Side-chain substitutions in a minibinder designed against a FaeA-like protein

The target was a FaeA-like protein from Alphaproteobacteria, possibly a single domain of the full protein. Its binding site was largely helical, joining a stretch rich in small and nonpolar residues near the amino terminus to a later loop and helix bearing tyrosines and charged side chains. All structures and outcomes described here were computed, and binding was never measured.

Target sequence: MSRCHQSTSTAAFVSIQSAMAHLERVVLKVLDEYPDGLTVDETCARAEYPRYSLQPRFTALKDRRVIRDTGLRRPNVSGRNAIVWRACHHDRREAQA

Starting sequence of the 93-residue minibinder: SREVHRMVRRAVRLASAGRYREAVRELRRFIERMEREGASPDAIIVLKFVLLYLLYKYGDPSSKEAAEELQKELGKGFTPEMLEAFFGPVAAQ

In the starting model, binder helix 3 lay across target Ile16, Ala19, Met20, Leu23 and Tyr52. Helices 1 and 5 met the target's amino-terminal stretch, while helix 4 and the following loop reached target Glu48, Tyr49 and Ser53. A script chose the substitutions, and each mutant was built from and compared with the best design so far, termed the working design.

Phe86→Val, in binder helix 5, left predicted binding about the same. The phenylalanine had rested against target Ser18, Ala19 and His22, with a backbone hydrogen bond to Ser15, whereas valine kept only the Ser18 contact. Shifts elsewhere, including a new contact between binder Ile45 and target Met20, may have compensated. The substitution was not retained.

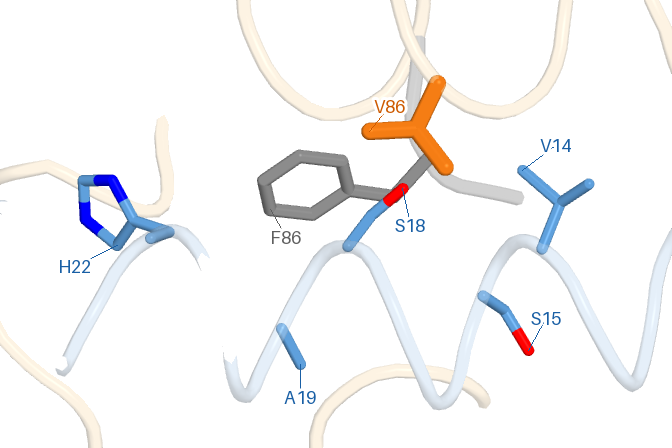
Phe86→Val beside target Ser15, Ser18, Ala19 and His22, with the old side chain gray, the new one orange and target residues blue. Only one of the repeated predictions is pictured each time, with dashes for its possible hydrogen bonds; a bond that most other predictions lack is treated as absent in the text.

Phe78→Met, in the loop between binder helices 4 and 5, gave a predicted gain. Methionine preserved the ring's contacts with target His22 and Tyr49 but not Leu23, and nearby binder Lys76 acquired a backbone-to-backbone hydrogen bond with target Glu48. A flexible nonpolar side chain may have let the loop settle more favorably. This mutant became the working design.

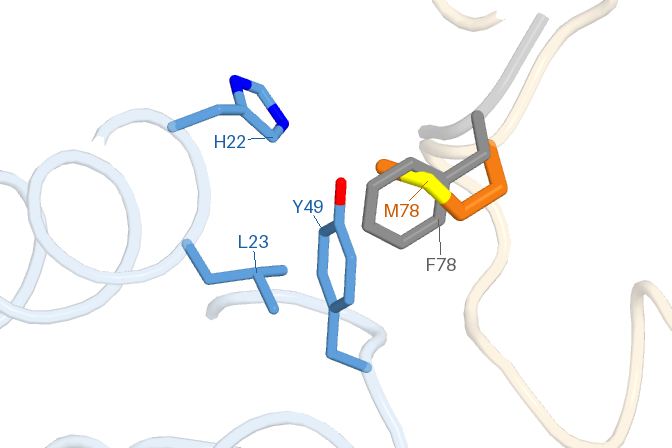
Phe78→Met with target His22, Leu23 and Tyr49.

With His5→Asp in helix 1 and Leu74→Phe in helix 4, predicted binding was far weaker. The histidine had lain against target Phe13 and Ile16, and the leucine had made a backbone hydrogen bond to target Ser53. The mutant could not be placed reliably on the target. Either a carboxylate beside nonpolar residues or the added bulk of a ring could have been responsible.

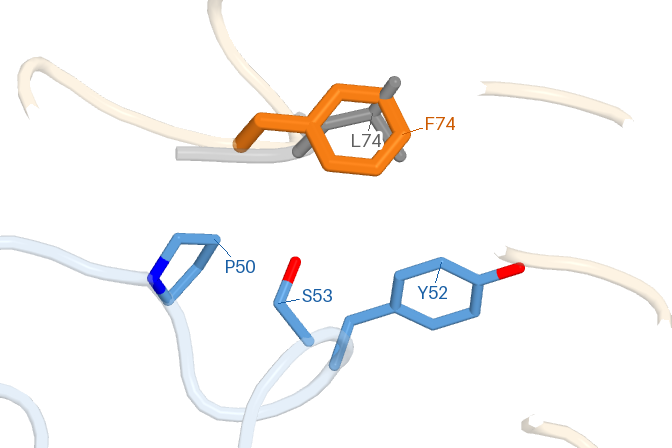
Leu74→Phe laid onto the earlier design's pose, near target Pro50, Tyr52 and Ser53.

Pairing Leu74→Phe with Phe86→Val produced a large predicted loss. These positions had made backbone hydrogen bonds to target Ser53 and Ser15, respectively, but no dependable complex emerged to show their fate. Because valine alone had been tolerated in the starting design, and Leu74→Phe was shared with the preceding mutant, the ring at binder position 74 was the likelier cause.

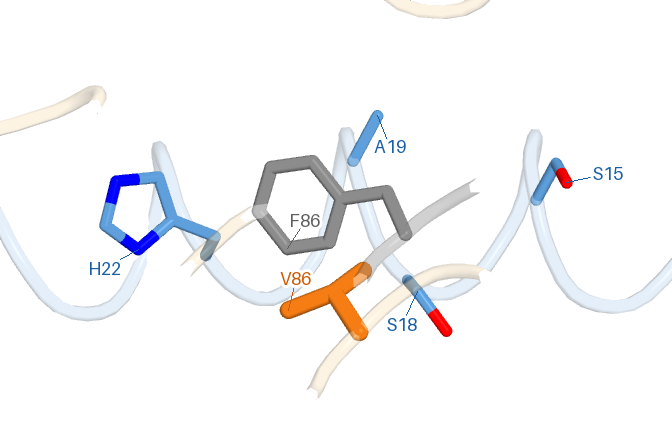
Phe86→Val with target Ser15, Ser18, Ala19 and His22.

The adjacent helix 3 substitutions Ile44→Met and Ile45→Lys made predicted binding much weaker. Binder Ile44 had only grazed target Tyr52, whereas Ile45 had sat against both Tyr52 and Ser53. The new arrangement was uncertain. A charge at the more closely packed position seemed the greater disturbance, although the two effects were not separated.

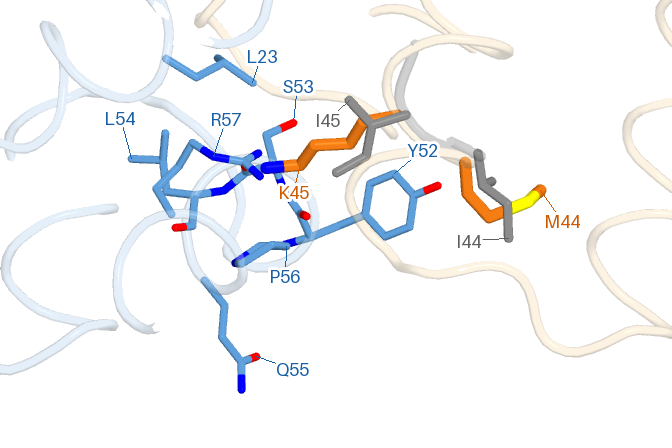
Ile44→Met and Ile45→Lys laid onto the earlier design's pose, with target Leu23, Tyr52, Ser53 and Arg57.

Gly75→Leu, in the loop after helix 4, and Phe86→Ile together brought a large predicted loss. The glycine had lain at the margin of target Glu48, Tyr49 and Pro50, and the phenylalanine over Ser18, Ala19 and His22. Leucine might have crowded the loop, or the β-branched isoleucine might have suited helix 5 poorly, but there was no trustworthy structure to distinguish these possibilities.

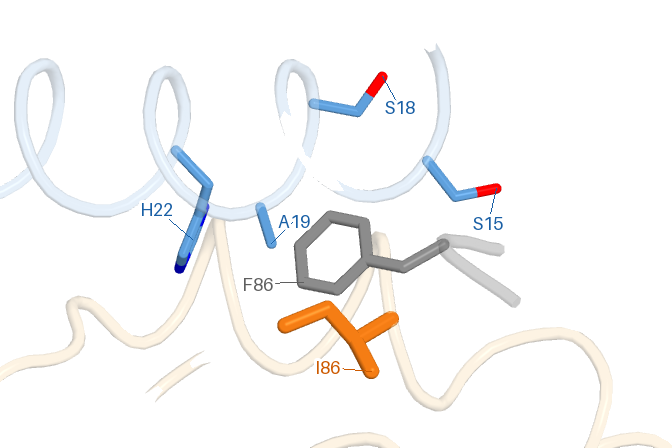
Phe86→Ile laid onto the earlier design's pose, beside target Ser15, Ser18, Ala19 and His22.

For Lys48→Leu in helix 3 combined with Lys72→Ile in helix 4, predicted binding was far weaker. The binder lysines had made only glancing contact with target Tyr52 and Pro50, respectively, and the mutant's placement was unresolved. These contacts did not explain so large an effect, although removing two positive charges would have altered the binder's surface.

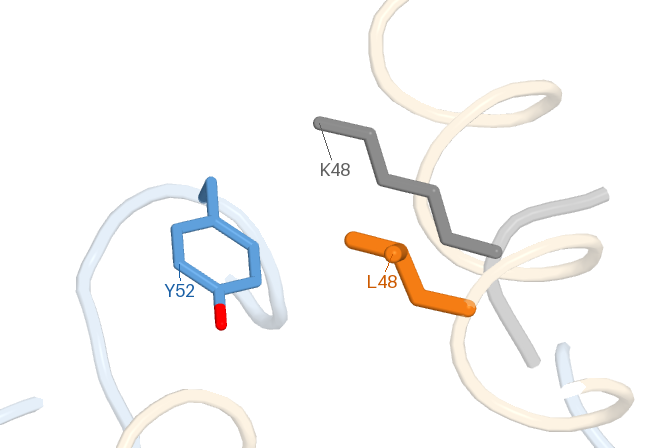
Lys48→Leu beside target Tyr52.

Phe86→His resulted in a predicted loss. Histidine kept the backbone hydrogen bond to target Ser15 and the contacts with Ser18 and Ala19, and added a hydrogen bond to Ser18, but no longer lay against His22. Valine had also given up that contact without a net penalty, so polarity was the more plausible explanation. A new hydrogen bond does not always repay the cost of taking a polar group out of water.

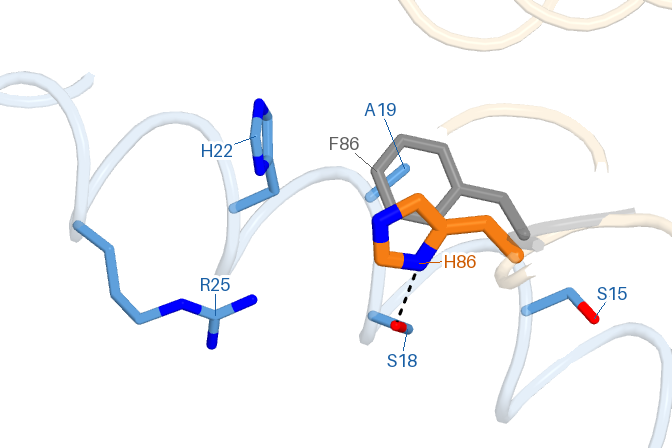
Phe86→His among target Ser15, Ser18, Ala19, His22 and Arg25.

Asp42→Pro, early in helix 3, left predicted binding much weaker. The aspartate had touched target Met20 and formed a salt bridge with Arg57, and no credible binding mode was found without it. Proline has neither a charge nor a backbone amide hydrogen, so it may have disturbed the helix as well as removing the ion pair.

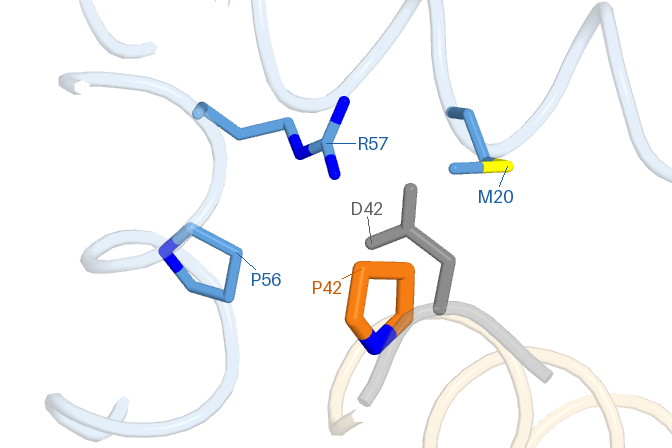
Asp42→Pro with target Met20, Pro56 and Arg57.

Ile45→Arg caused a large predicted loss. The isoleucine had fitted against target Tyr52 and Ser53, whereas the arginine mutant had no well-defined position on the target. This single substitution suggested that a long, charged side chain was poorly accommodated here, in agreement with the earlier mutant carrying lysine.

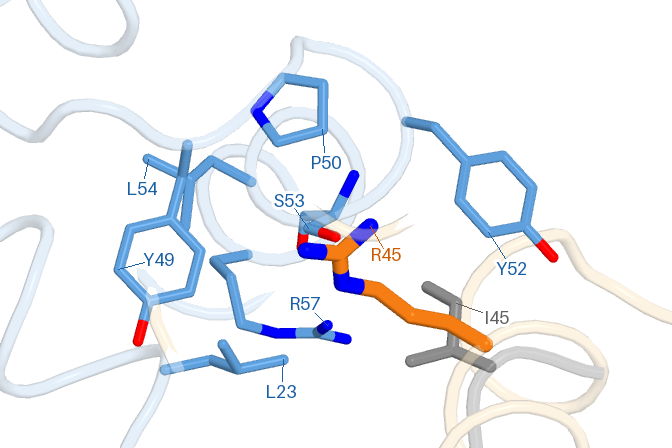
Ile45→Arg laid onto the earlier design's pose, among target Leu23, Tyr49, Tyr52, Ser53 and Arg57.

When Phe49→Leu in helix 3 was combined with Met82→Ser in helix 5, predicted binding became far stronger. Binder Phe49 had pressed against target Ala19 and Leu23, and binder Met82 against target His22; their smaller replacements merely brushed Ala19 and His22. Elsewhere, binder Met78 gained contact with target Leu23, and target Ala12 exchanged its contact with binder Val90 for one with His5. Less bulk may have allowed a better overall fit, but the contacts did not fully explain the gain, and neither substitution could be credited alone. Both joined Met78 in the working design.

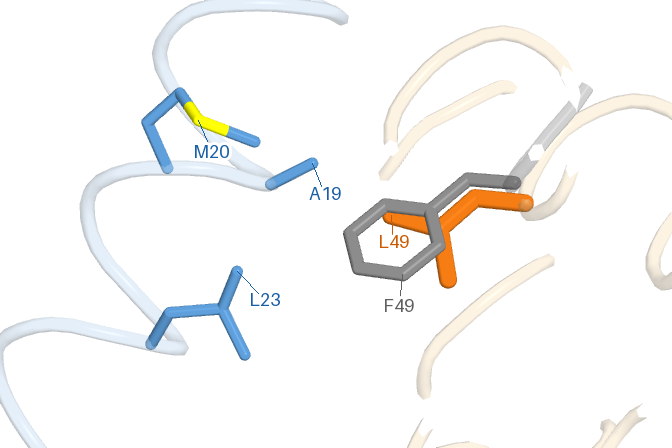
Phe49→Leu facing target Ala19, Met20 and Leu23.

Glu73→Asp in helix 4 and Val90→Ile in helix 5 yielded a predicted gain. Either acidic residue only skirted target Pro50 and Ser53. Isoleucine, however, extended valine's contact with target Ala11 to Ala12 and Ser15, whose small side chains plausibly left room for the extra carbon. Binder Arg13 also reached target Thr8, while binder His5 lost target Ala12. The contacts pointed toward the isoleucine, although it was not tested alone, and both substitutions were carried forward.

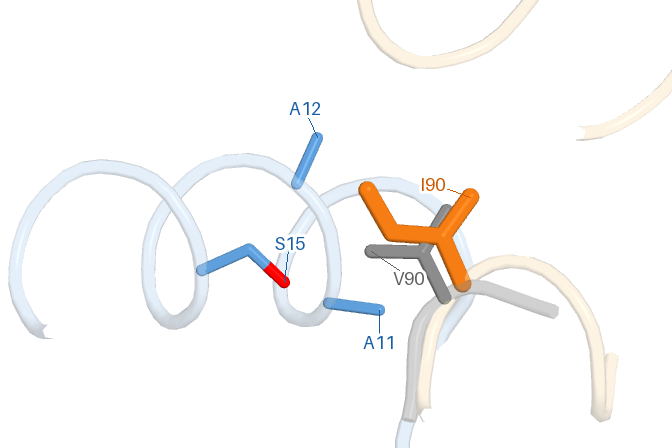
Val90→Ile beside target Ala11, Ala12 and Ser15.

The mutant carrying Lys72→Leu and Phe86→Met was essentially unchanged in predicted binding. Leucine, like lysine, scarcely reached target Pro50. Methionine reproduced the backbone hydrogen bond to target Ser15 and the contacts with Ser18, Ala19 and His22, suggesting that a nonpolar chain could stand in for the ring. Binder Val46 lost contact with target Met20, and the working design stayed as it was.

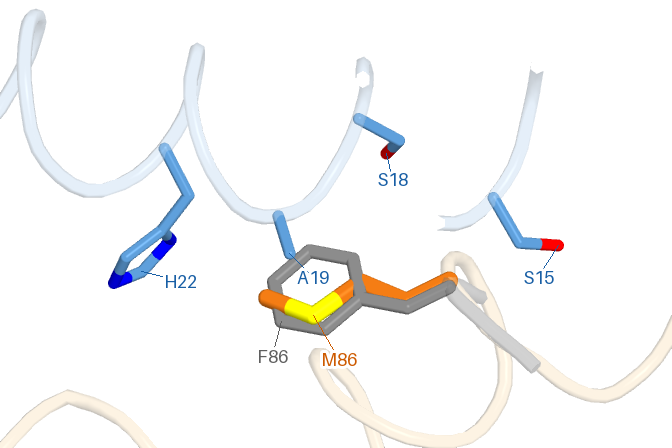
Phe86→Met with target Ser15, Ser18, Ala19 and His22.

Ile45→Val together with Gly75→Leu led to a large predicted loss, and the complex could not be modelled with confidence. Valine shortened the side chain that had met target Tyr52 and Ser53, while leucine added bulk where glycine had skimmed the target's Glu48 to Pro50 loop. Gly75→Leu had now accompanied two large losses, though reduced packing at binder position 45 could also have contributed.

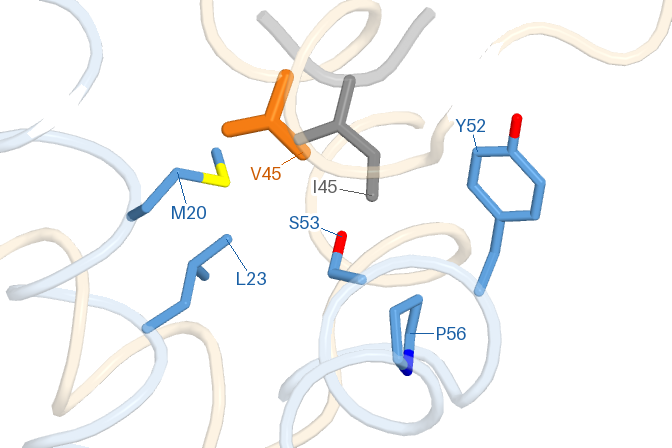
Ile45→Val laid onto the earlier design's pose, near target Met20, Leu23, Tyr52 and Ser53.

After Leu49→Arg and Asp73→Glu, predicted binding was much weaker. The leucine had lightly touched target Ala19, and the aspartate Pro50 and Ser53; their replacements could not be located reliably. Since glutamate simply restored a residue tolerated earlier, the probable cause was the arginine's charge near nonpolar target Ala19, Met20 and Leu23.

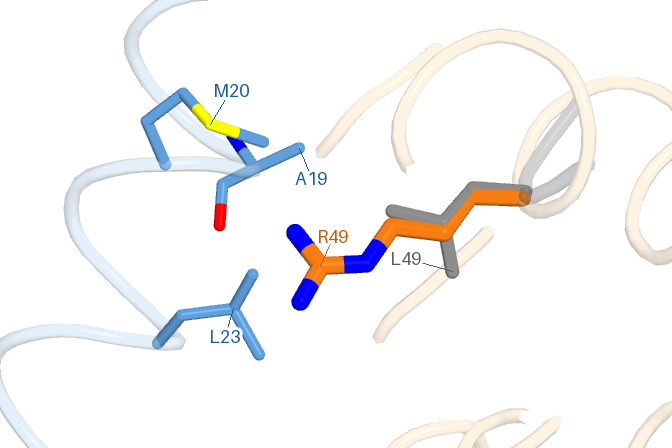
Leu49→Arg laid onto the earlier design's pose, facing target Ala19, Met20 and Leu23.

Lys72→His with Gly75→Ser gave a large predicted loss. Both original residues had lain at the fringe of the target loop around Pro50, and no convincing complex was obtained for the mutant. Binder position 72 had accepted leucine, whereas every mutant lacking Gly75 had fared badly. The binder loop may therefore have depended on glycine's small size or backbone freedom, although that residue was never replaced alone.

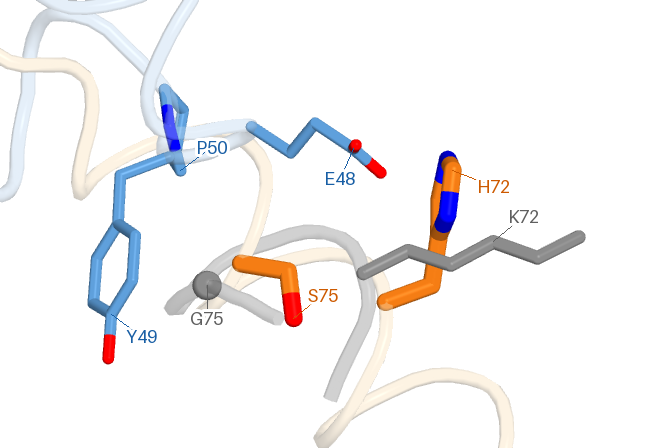
Lys72→His and Gly75→Ser laid onto the earlier design's pose, beside target Glu48, Tyr49 and Pro50.

His5→Tyr in helix 1 and Val46→Phe in helix 3 made predicted binding far weaker. The histidine had contacted target Phe13 and Ile16, and the valine Ile16 and Met20. The binder now adopted a different orientation, with its new tyrosine against target Tyr49 and Pro50 and its phenylalanine against target Ala19, His22 and Leu23. One or both larger rings presumably did not fit around target Ile16, and neither was retained.

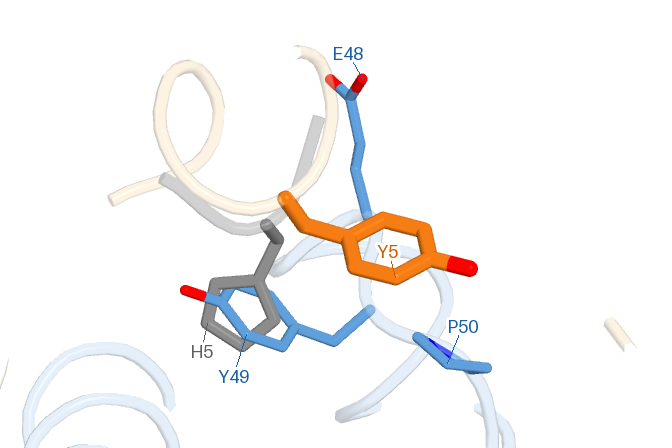
His5→Tyr with the old binder laid onto the new pose, near target Glu48, Tyr49 and Pro50.

The best design overall carried Phe49→Leu, Glu73→Asp, Phe78→Met, Met82→Ser and Val90→Ile. Its predicted binding was far stronger than that of the starting design, and its interface was modelled with confidence.

Final sequence: SREVHRMVRRAVRLASAGRYREAVRELRRFIERMEREGASPDAIIVLKLVLLYLLYKYGDPSSKEAAEELQKDLGKGMTPESLEAFFGPIAAQ

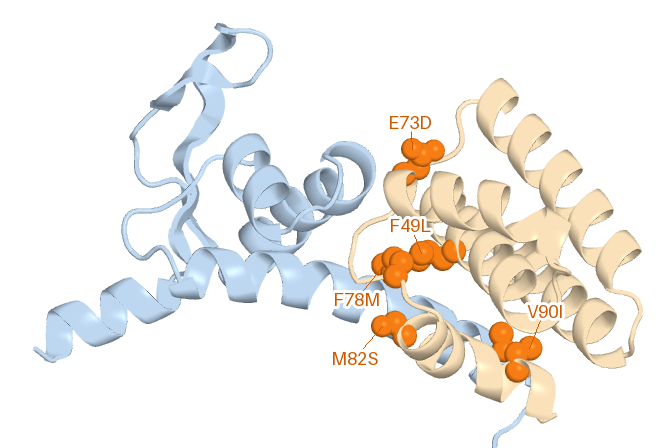
The whole final complex, with the target pale blue, the binder pale orange and side chains that differ from the start as orange spheres.

Taken together, the predictions favored a nonpolar interface built from moderately sized side chains. Helix 3 supplied its center, with Ile45 against target Tyr52 and Ser53, Val46 against target Ile16 and Met20, and the acidic Asp42 paired with target Arg57. Around this, binder His5 covered target Phe13 and Ile16, the flexible Met78 met target His22 and Leu23, and Ile90 spanned target Ala11, Ala12 and Ser15. Binder Leu74, Lys76 and Gly77 made backbone hydrogen bonds to target Ser53, Glu48 and Tyr49, respectively, with the lysine adding a salt bridge. Binder position 86 accepted phenylalanine, methionine or valine, and the smaller Leu49 and Ser82 were favored as a pair.

The predictions disfavored positive charge at binder position 45 and probably 49, proline at 42 and histidine at 86. On the less certain evidence of paired substitutions, they also argued against aromatic bulk at 46 or 74, replacing His5 or Gly75, and exchanging both Lys48 and Lys72 for nonpolar residues.